The target is a ferredoxin from an unclassified Candidatus Omnitrophota bacterium: METSKPAFEKYIFVCENQREQGQCCAPEGSVLREALKKAVKVRGFSDKIRVSRSGCLDVCAEGPNVLLMPDNIWFKRVDKNNIAQIMERAIRGLSR

The starting design is a 73-residue minibinder: GSFRDFLINQAKLDKELGALYREMVRILERNPGASDKELLALFRGAARRHLGSERAVEDVMEFTEFMMNWHNQ

Folding the sequences together gives this model.
Amino acid sequence: METSKPAFEKYIFVCENQREQGQCCAPEGSVLREALKKAVKVRGFSDKIRVSRSGCLDVCAEGPNVLLMPDNIWFKRVDKNNIAQIMERAIRGLSR
Amino acid sequence: GSFRDFLINQAKLDKELGALYREMVRILERNPGASDKELLALFRGAARRHLGSERAVEDVMEFTEFMMNWHNQ
């Protein structure tokens, strides 16, 4: 096994988990992920912020869920009006 | 949440593009009968006035159209 530093400075993980019963994040999770990818591009941070889907984040009942790393911030009950708030927190501390 | 509310939040919170989003809010409010296509054309005009490259304009327009479509579902 080898290790290295991550390729990106920050990762935004969007829960797209779907369960047989009580699905928490789908299909809103996939739409949210696309919205955040476009928002990262608009802000010019595609080389520093990776937006990725995730499986179960163990909080499905509080979805849609977004995790920002390495900041270690959990956004719960995210809706389509929260994009700017997530982006401003994500770009905090990043340089151009 | 409406598309108007989305634009207001963007205008308030986006430190770089706040002025553009404020103009988009004004366009939306001044054109209540406009179709989505007409609104997007007006938004693109505003983006071109605020941004220094066509790539930046295209990125903003792709995002704005995506969000408008999502809110209209």
């Amino acid at each position: 096994m080898e290790t290295s530093k991550p390729a990106f400075e920050k990762y935004i993980f969007v829960c797209e988990n779907q369960r047989e019963q009580g699905q928490c994040c789908a299909p809103e999770g996939s739409v949210l992920r696309e919205a955040l990818k476009k928002a990262v591009k608009v802000r010019g941070f595609s080389d520093k912020i990776r937006v990725s889907r995730s499986g179960c984040l163990d909080v499905c009942a509080e979805g849609p869920n977004v995790l920002l790393m390495p900041d270690n911030i959990w956004f719960k009950r995210v809706d389509k009006n929260n994009i700017a708030q997530i982006m401003e927190r994500a770009i905090r501390g990043l340089s151009r | 949440g409406s598309f108007r509310d989305f634009l207001i939040n963007q205008a308030k919170l986006d430190k770089e593009l706040g002025a553009l989003y404020r103009e988009m809010v004004r366009i939306l409010e001044r054109n209540p009968g406009a179709s989505d296509k007409e609104l997007l054309a007006l938004f693109r005009g505003a983006a071109r006035r605020h941004l220094g490259s066509e790539r930046a304009v295209e990125d903003v327009m792709e995002f704005t159209e995506f969000m408008m479509n999502w809110h209209n579902q």

The site is mostly helical. One stretch of the target presents V31, A35, A39 and V42 among the charged E34, K38, K41 and R43. Another contributes K80, N81, I83, A84, Q85 and E88, and R96 sits in a loop. The binder meets this surface with helix 1, the loop after it, and helix 4. All structures and binding outcomes here are computed, and none has been measured. Each candidate edits the binder and is compared with the working design, the best one so far.

What does Q10->S + W70->Y do? The modelled interface deteriorates. In helix 1, Q10 hydrogen-bonded to the backbone of target A84, while in helix 4, W70 lay against target V31, L32, A35 and K80. Both replacements are smaller, but the model cannot place this candidate reliably, so their contacts are unknown.

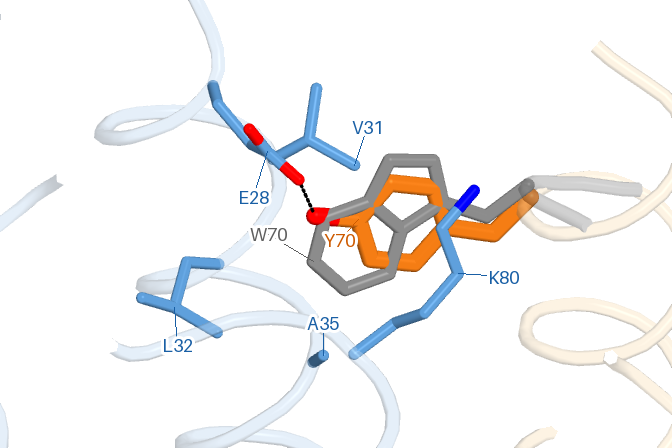
W70->Y near target V31, L32, A35 and K80, with the old side chain gray, the new one orange and the target blue. Here and below, any dashes link polar atoms that lie close in one sampled model; the text goes by what most predictions agree on, which may be fewer bonds.

What about Q10->S + W70->L? This candidate comes out far ahead in the prediction and becomes the working design. S10 only grazes target A84, and L70 keeps just V31 and K80. Binder F6 and N9 lose their hydrogen bonds to target N81, while binder L13 gains target E88 and binder M67 gains target I83. Both candidates so far carry S10, so leucine versus tyrosine is what separates them. Perhaps a compact, nonpolar side chain lets helix 4 settle better than a ring does.

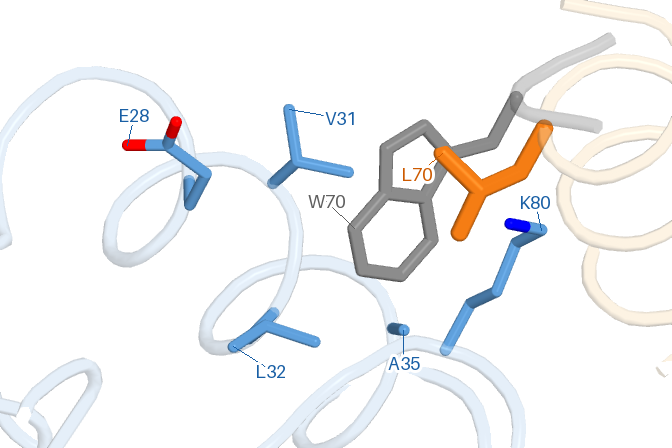
W70->L near target V31, L32, A35 and K80.

How does E16->Y + E62->D compare? The prediction is about level, so the working design stays. In the loop, Y16 gives up the salt bridge to target R96. In helix 4, the shorter D62 pairs with target K38 instead of K41, suggesting that either lysine can partner an acid here.

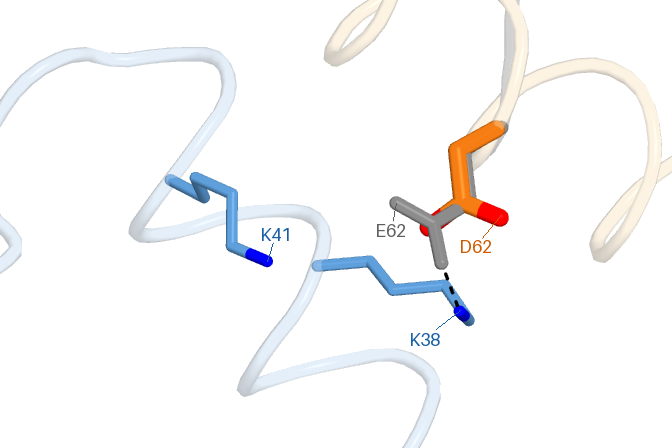
E62->D beside target K38 and K41.

What happens with V60->E + E62->F? The modelled interface deteriorates sharply, and no dependable binding position emerges. Binder V60 rested on target V42, and binder E62 paired with target K41. Putting a charge against the valine and removing the lysine's partner could each be costly.

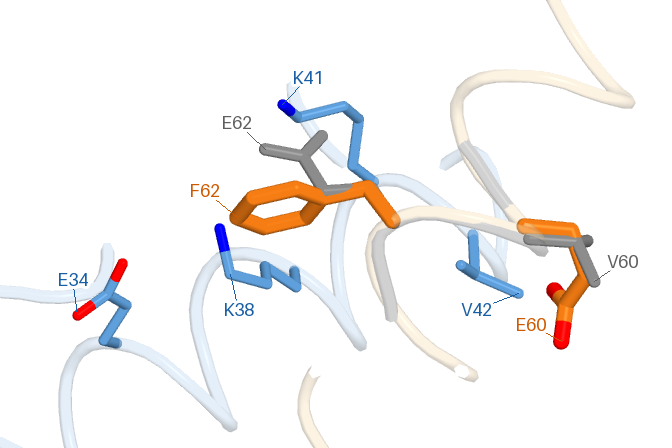
V60->E + E62->F overlaid on the earlier pose, near target E34, K38, K41 and V42.

And L13->K + E62->V? By the model, this one is far less likely to bind, and its placement is uncertain. Binder L13 lay along target A84, Q85 and E88. Lysine could in principle pair with E88, but it replaces a hydrophobic contact, and V62 cannot form a salt bridge.

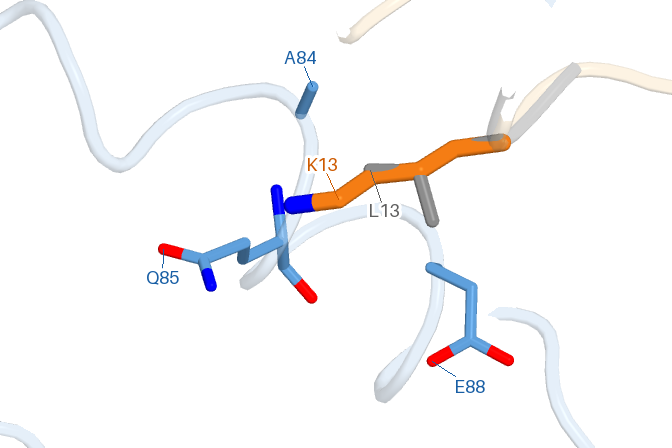
L13->K overlaid on the earlier pose, near target A84, Q85 and E88.

Where does E16->A + E62->K land? It comes out behind in the prediction. The salt bridges to target R96 and K41 both disappear, leaving A16 just brushing target R43 and K62 hardly reaching target K38. A positive charge probably sits poorly beside those lysines.

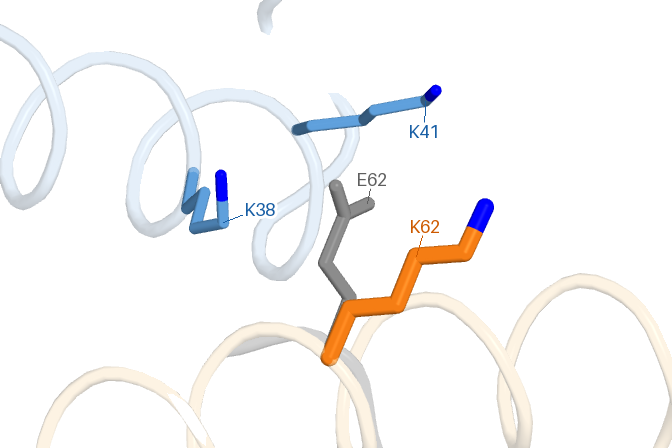
E62->K beside target K38 and K41.

What comes of S2->A + F66->L? The modelled interface deteriorates a great deal. Near the binder's N-terminus, S2 had only a glancing contact with target N81, and alanine has no consistent one. In helix 4, F66 spanned target V31, E34, A35 and K38, whereas leucine misses V31. That lost coverage is the likelier cause, though neither edit is tested alone.

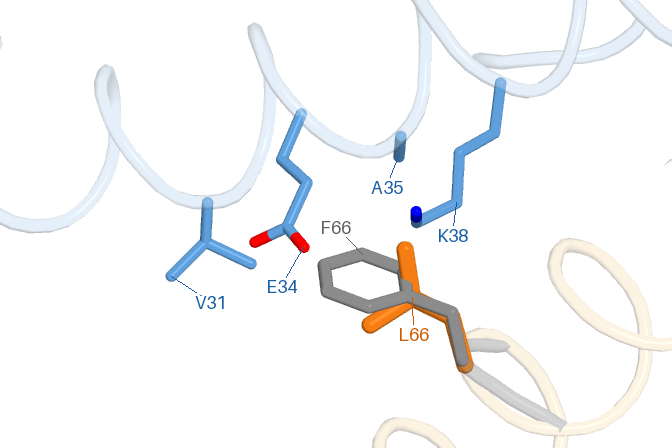
F66->L against target V31, E34, A35 and K38.

How does E16->L + F63->W fare? It falls far behind in the prediction. L16 loses the bridge to target R96. In helix 4, F63 sat among target K38, A39, V42 and I83, and tryptophan trades I83 for A35. Binder F66 also loses target V31, and binder M67 loses I83, so the larger ring may be disturbing its neighbours.

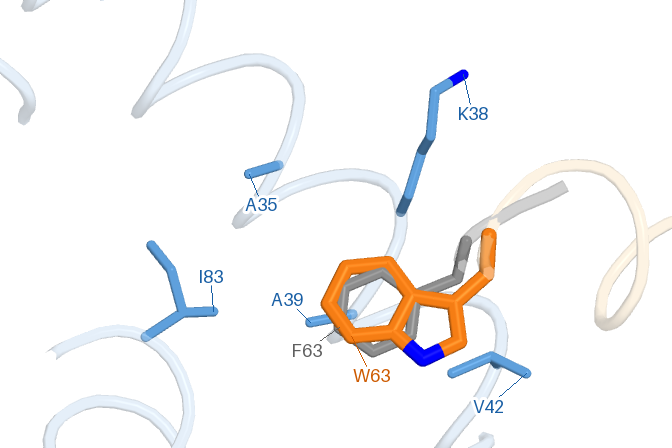
F63->W among target A35, K38, A39, V42 and I83.

What does the model make of F63->M + H71->F? Binding looks about as likely as before, and neither edit is kept. M63 holds target K38, A39 and V42 but lets go of I83. Further along helix 4, F71 adds target N81 to histidine's contact with K80. Either both edits are mild or their effects cancel.

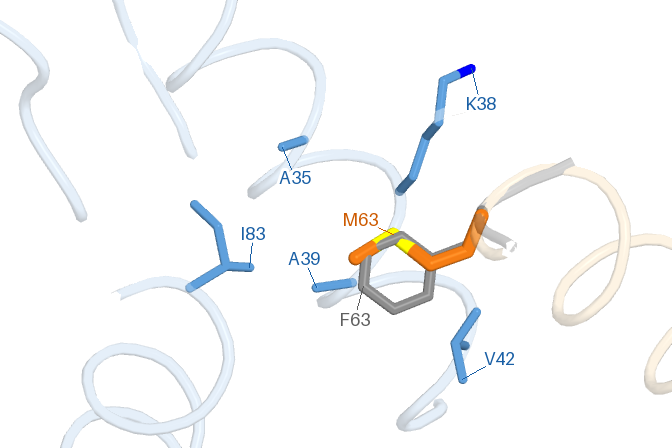
F63->M among target A35, K38, A39, V42 and I83.

What follows from D14->E + L70->H? The candidate is much less likely to bind, by the model, which finds no trustworthy arrangement. Binder D14 formed a salt bridge from the loop to target R43, and glutamate keeps the charge but changes the reach. Histidine brings a polar ring where leucine met target V31. Either could be responsible.

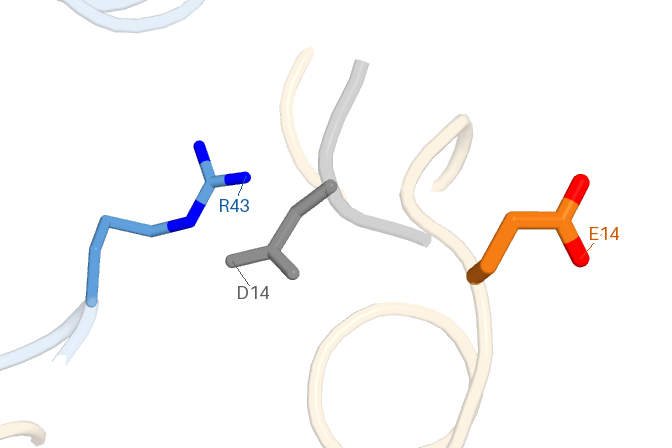
D14->E overlaid on the earlier pose, beside target R43.

How about D59->R + E62->D? The modelled interface is essentially as good as before, and the working design stands. In helix 4, R59 keeps aspartate's contact with target K41 and adds V42, while D62 again pairs with target K38. Position 59 seems to tolerate a charge reversal, at least with an acid at 62.

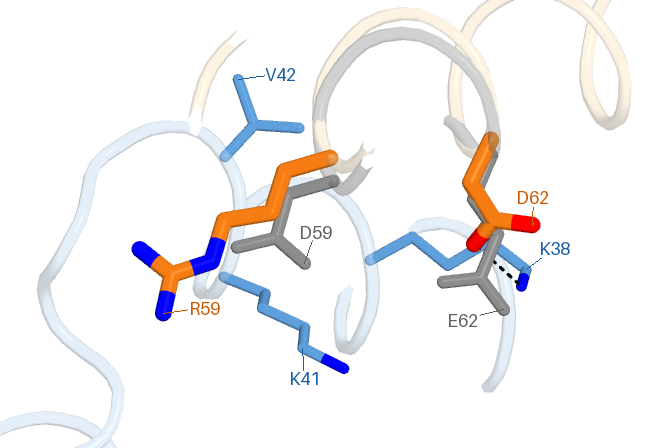
D59->R + E62->D near target K38, K41 and V42.

What is the effect of D14->P + E62->M? The prediction puts it far behind, with no reliable docking position. The edits remove the acids that paired with target R43 and K41, and proline may also reshape the binder's loop.

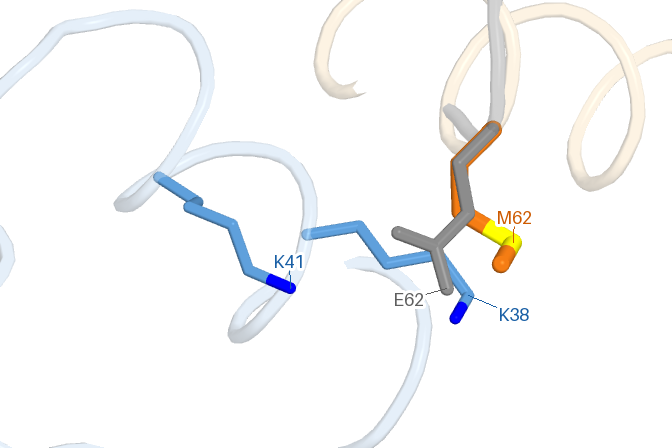
E62->M overlaid on the earlier pose, beside target K38 and K41.

And M67->Y + L70->M? The modelled interface deteriorates badly, leaving the binder's position unresolved. Binder M67 touched target I83, and binder L70 touched target V31 and K80. A rigid ring at 67 and a longer chain at 70 may fit poorly, but there are no contacts to confirm it.

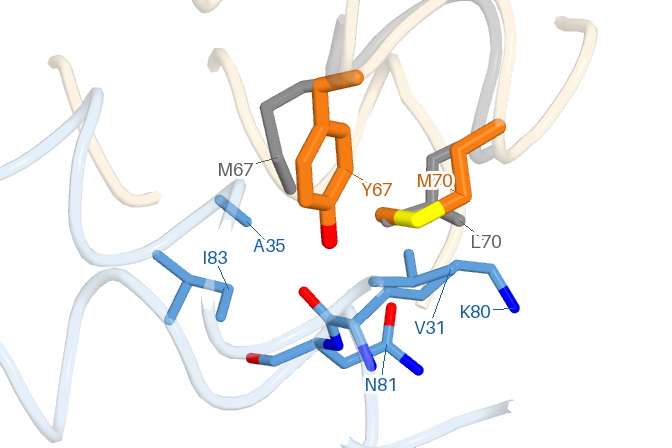
M67->Y + L70->M overlaid on the earlier pose, near target V31, A35, K80, N81 and I83.

What does L17->R + F63->Y bring? The modelled interface improves, and both edits enter the working design. In the loop, L17 scarcely reached target V42, whereas arginine lies against it and hydrogen-bonds to its backbone, despite the positive charges of target R43 and R96 nearby. Y63 retains phenylalanine's contacts with target K38, A39, V42 and I83. The new hydrogen bond is a plausible source of the gain, but the two edits cannot be separated.

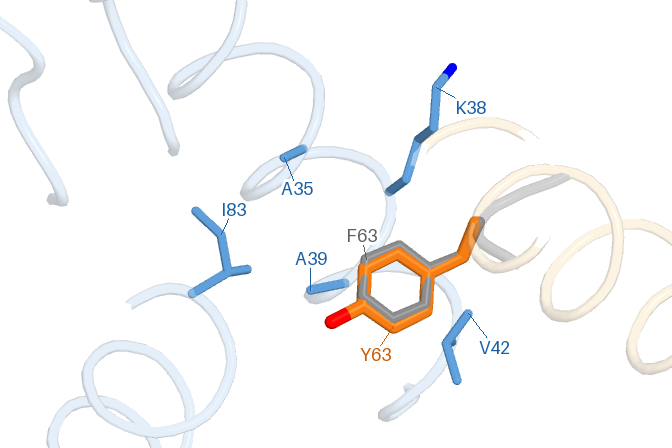
F63->Y among target A35, K38, A39, V42 and I83.

How does R17->E + M67->L turn out? It is far less likely to bind, by the model. An acid might seem suited to target R43 and R96, yet E17 makes no lasting contact, and the hold on V42 from this position is gone. L67 also loses target I83 and only skims A35.

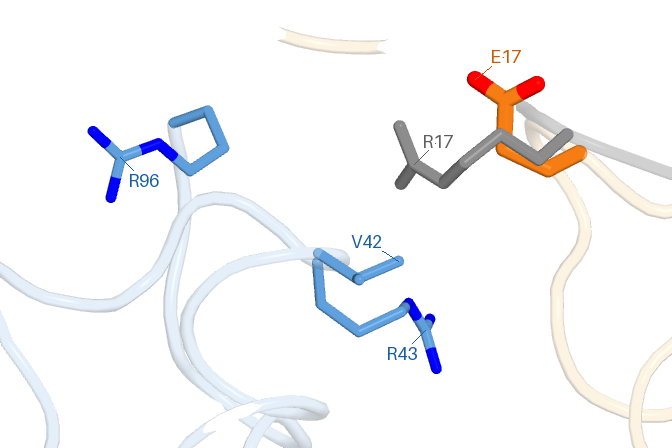
R17->E near target V42, R43 and R96.

What about L13->I + E62->R? It comes out far behind in the prediction. I13 preserves leucine's contacts with target A84 and E88, but R62 replaces the salt bridge to target K41 with a meeting of like charges. Binder E16 also loses its bridge to target R96. Repulsion at 62 is the most evident suspect.

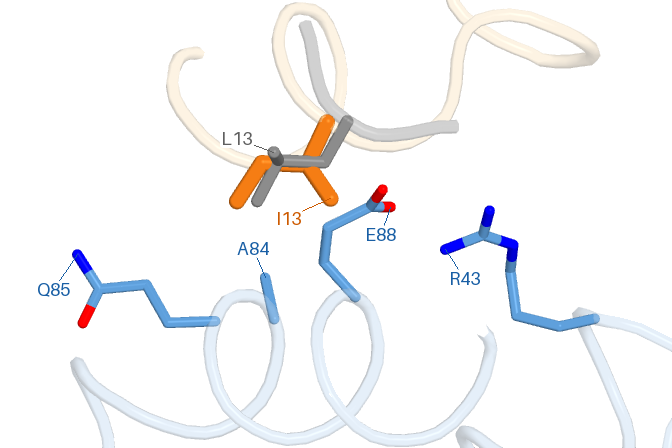
L13->I near target R43, A84, Q85 and E88.

The best design overall carries Q10->S + L17->R + F63->Y + W70->L, and is far ahead of the start in the prediction, with a confidently modelled interface: GSFRDFLINSAKLDKERGALYREMVRILERNPGASDKELLALFRGAARRHLGSERAVEDVMEYTEFMMNLHNQ

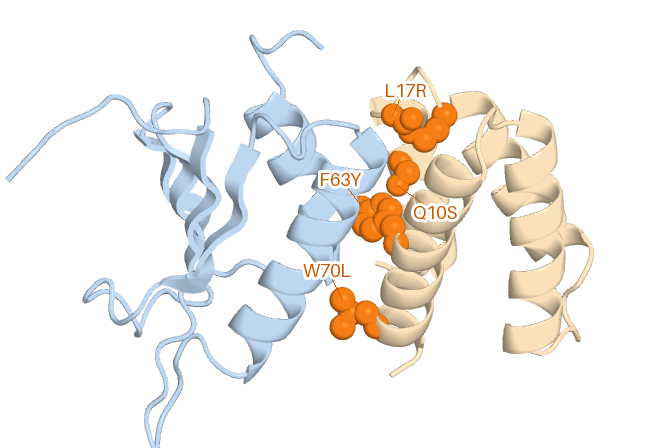
The final complex, with the target pale blue, the binder pale orange and the changed side chains as orange spheres.

So what does this target want? With the caveat that edits always came in pairs, the predictions favor a largely hydrophobic face on the binder's helix 4. That means valine at 60 against target V42, tyrosine or phenylalanine at 63 reaching I83 (methionine appears tolerated), phenylalanine at 66 reaching V31, methionine at 67, and leucine at 70. Binder L13 adds contact with target A84 and E88.

Around that face, they favor an acid at binder position 62 for target K38 or K41, aspartate at 14 for target R43, and arginine at 17 for the backbone of target V42. Binder positions 16, 59 and 71 look more flexible. The choices to avoid are tryptophan at 63, leucine in place of the ring at 66, a ring at 70 and, most consistently, a nonacidic residue at 62: every candidate with one falls behind in the prediction.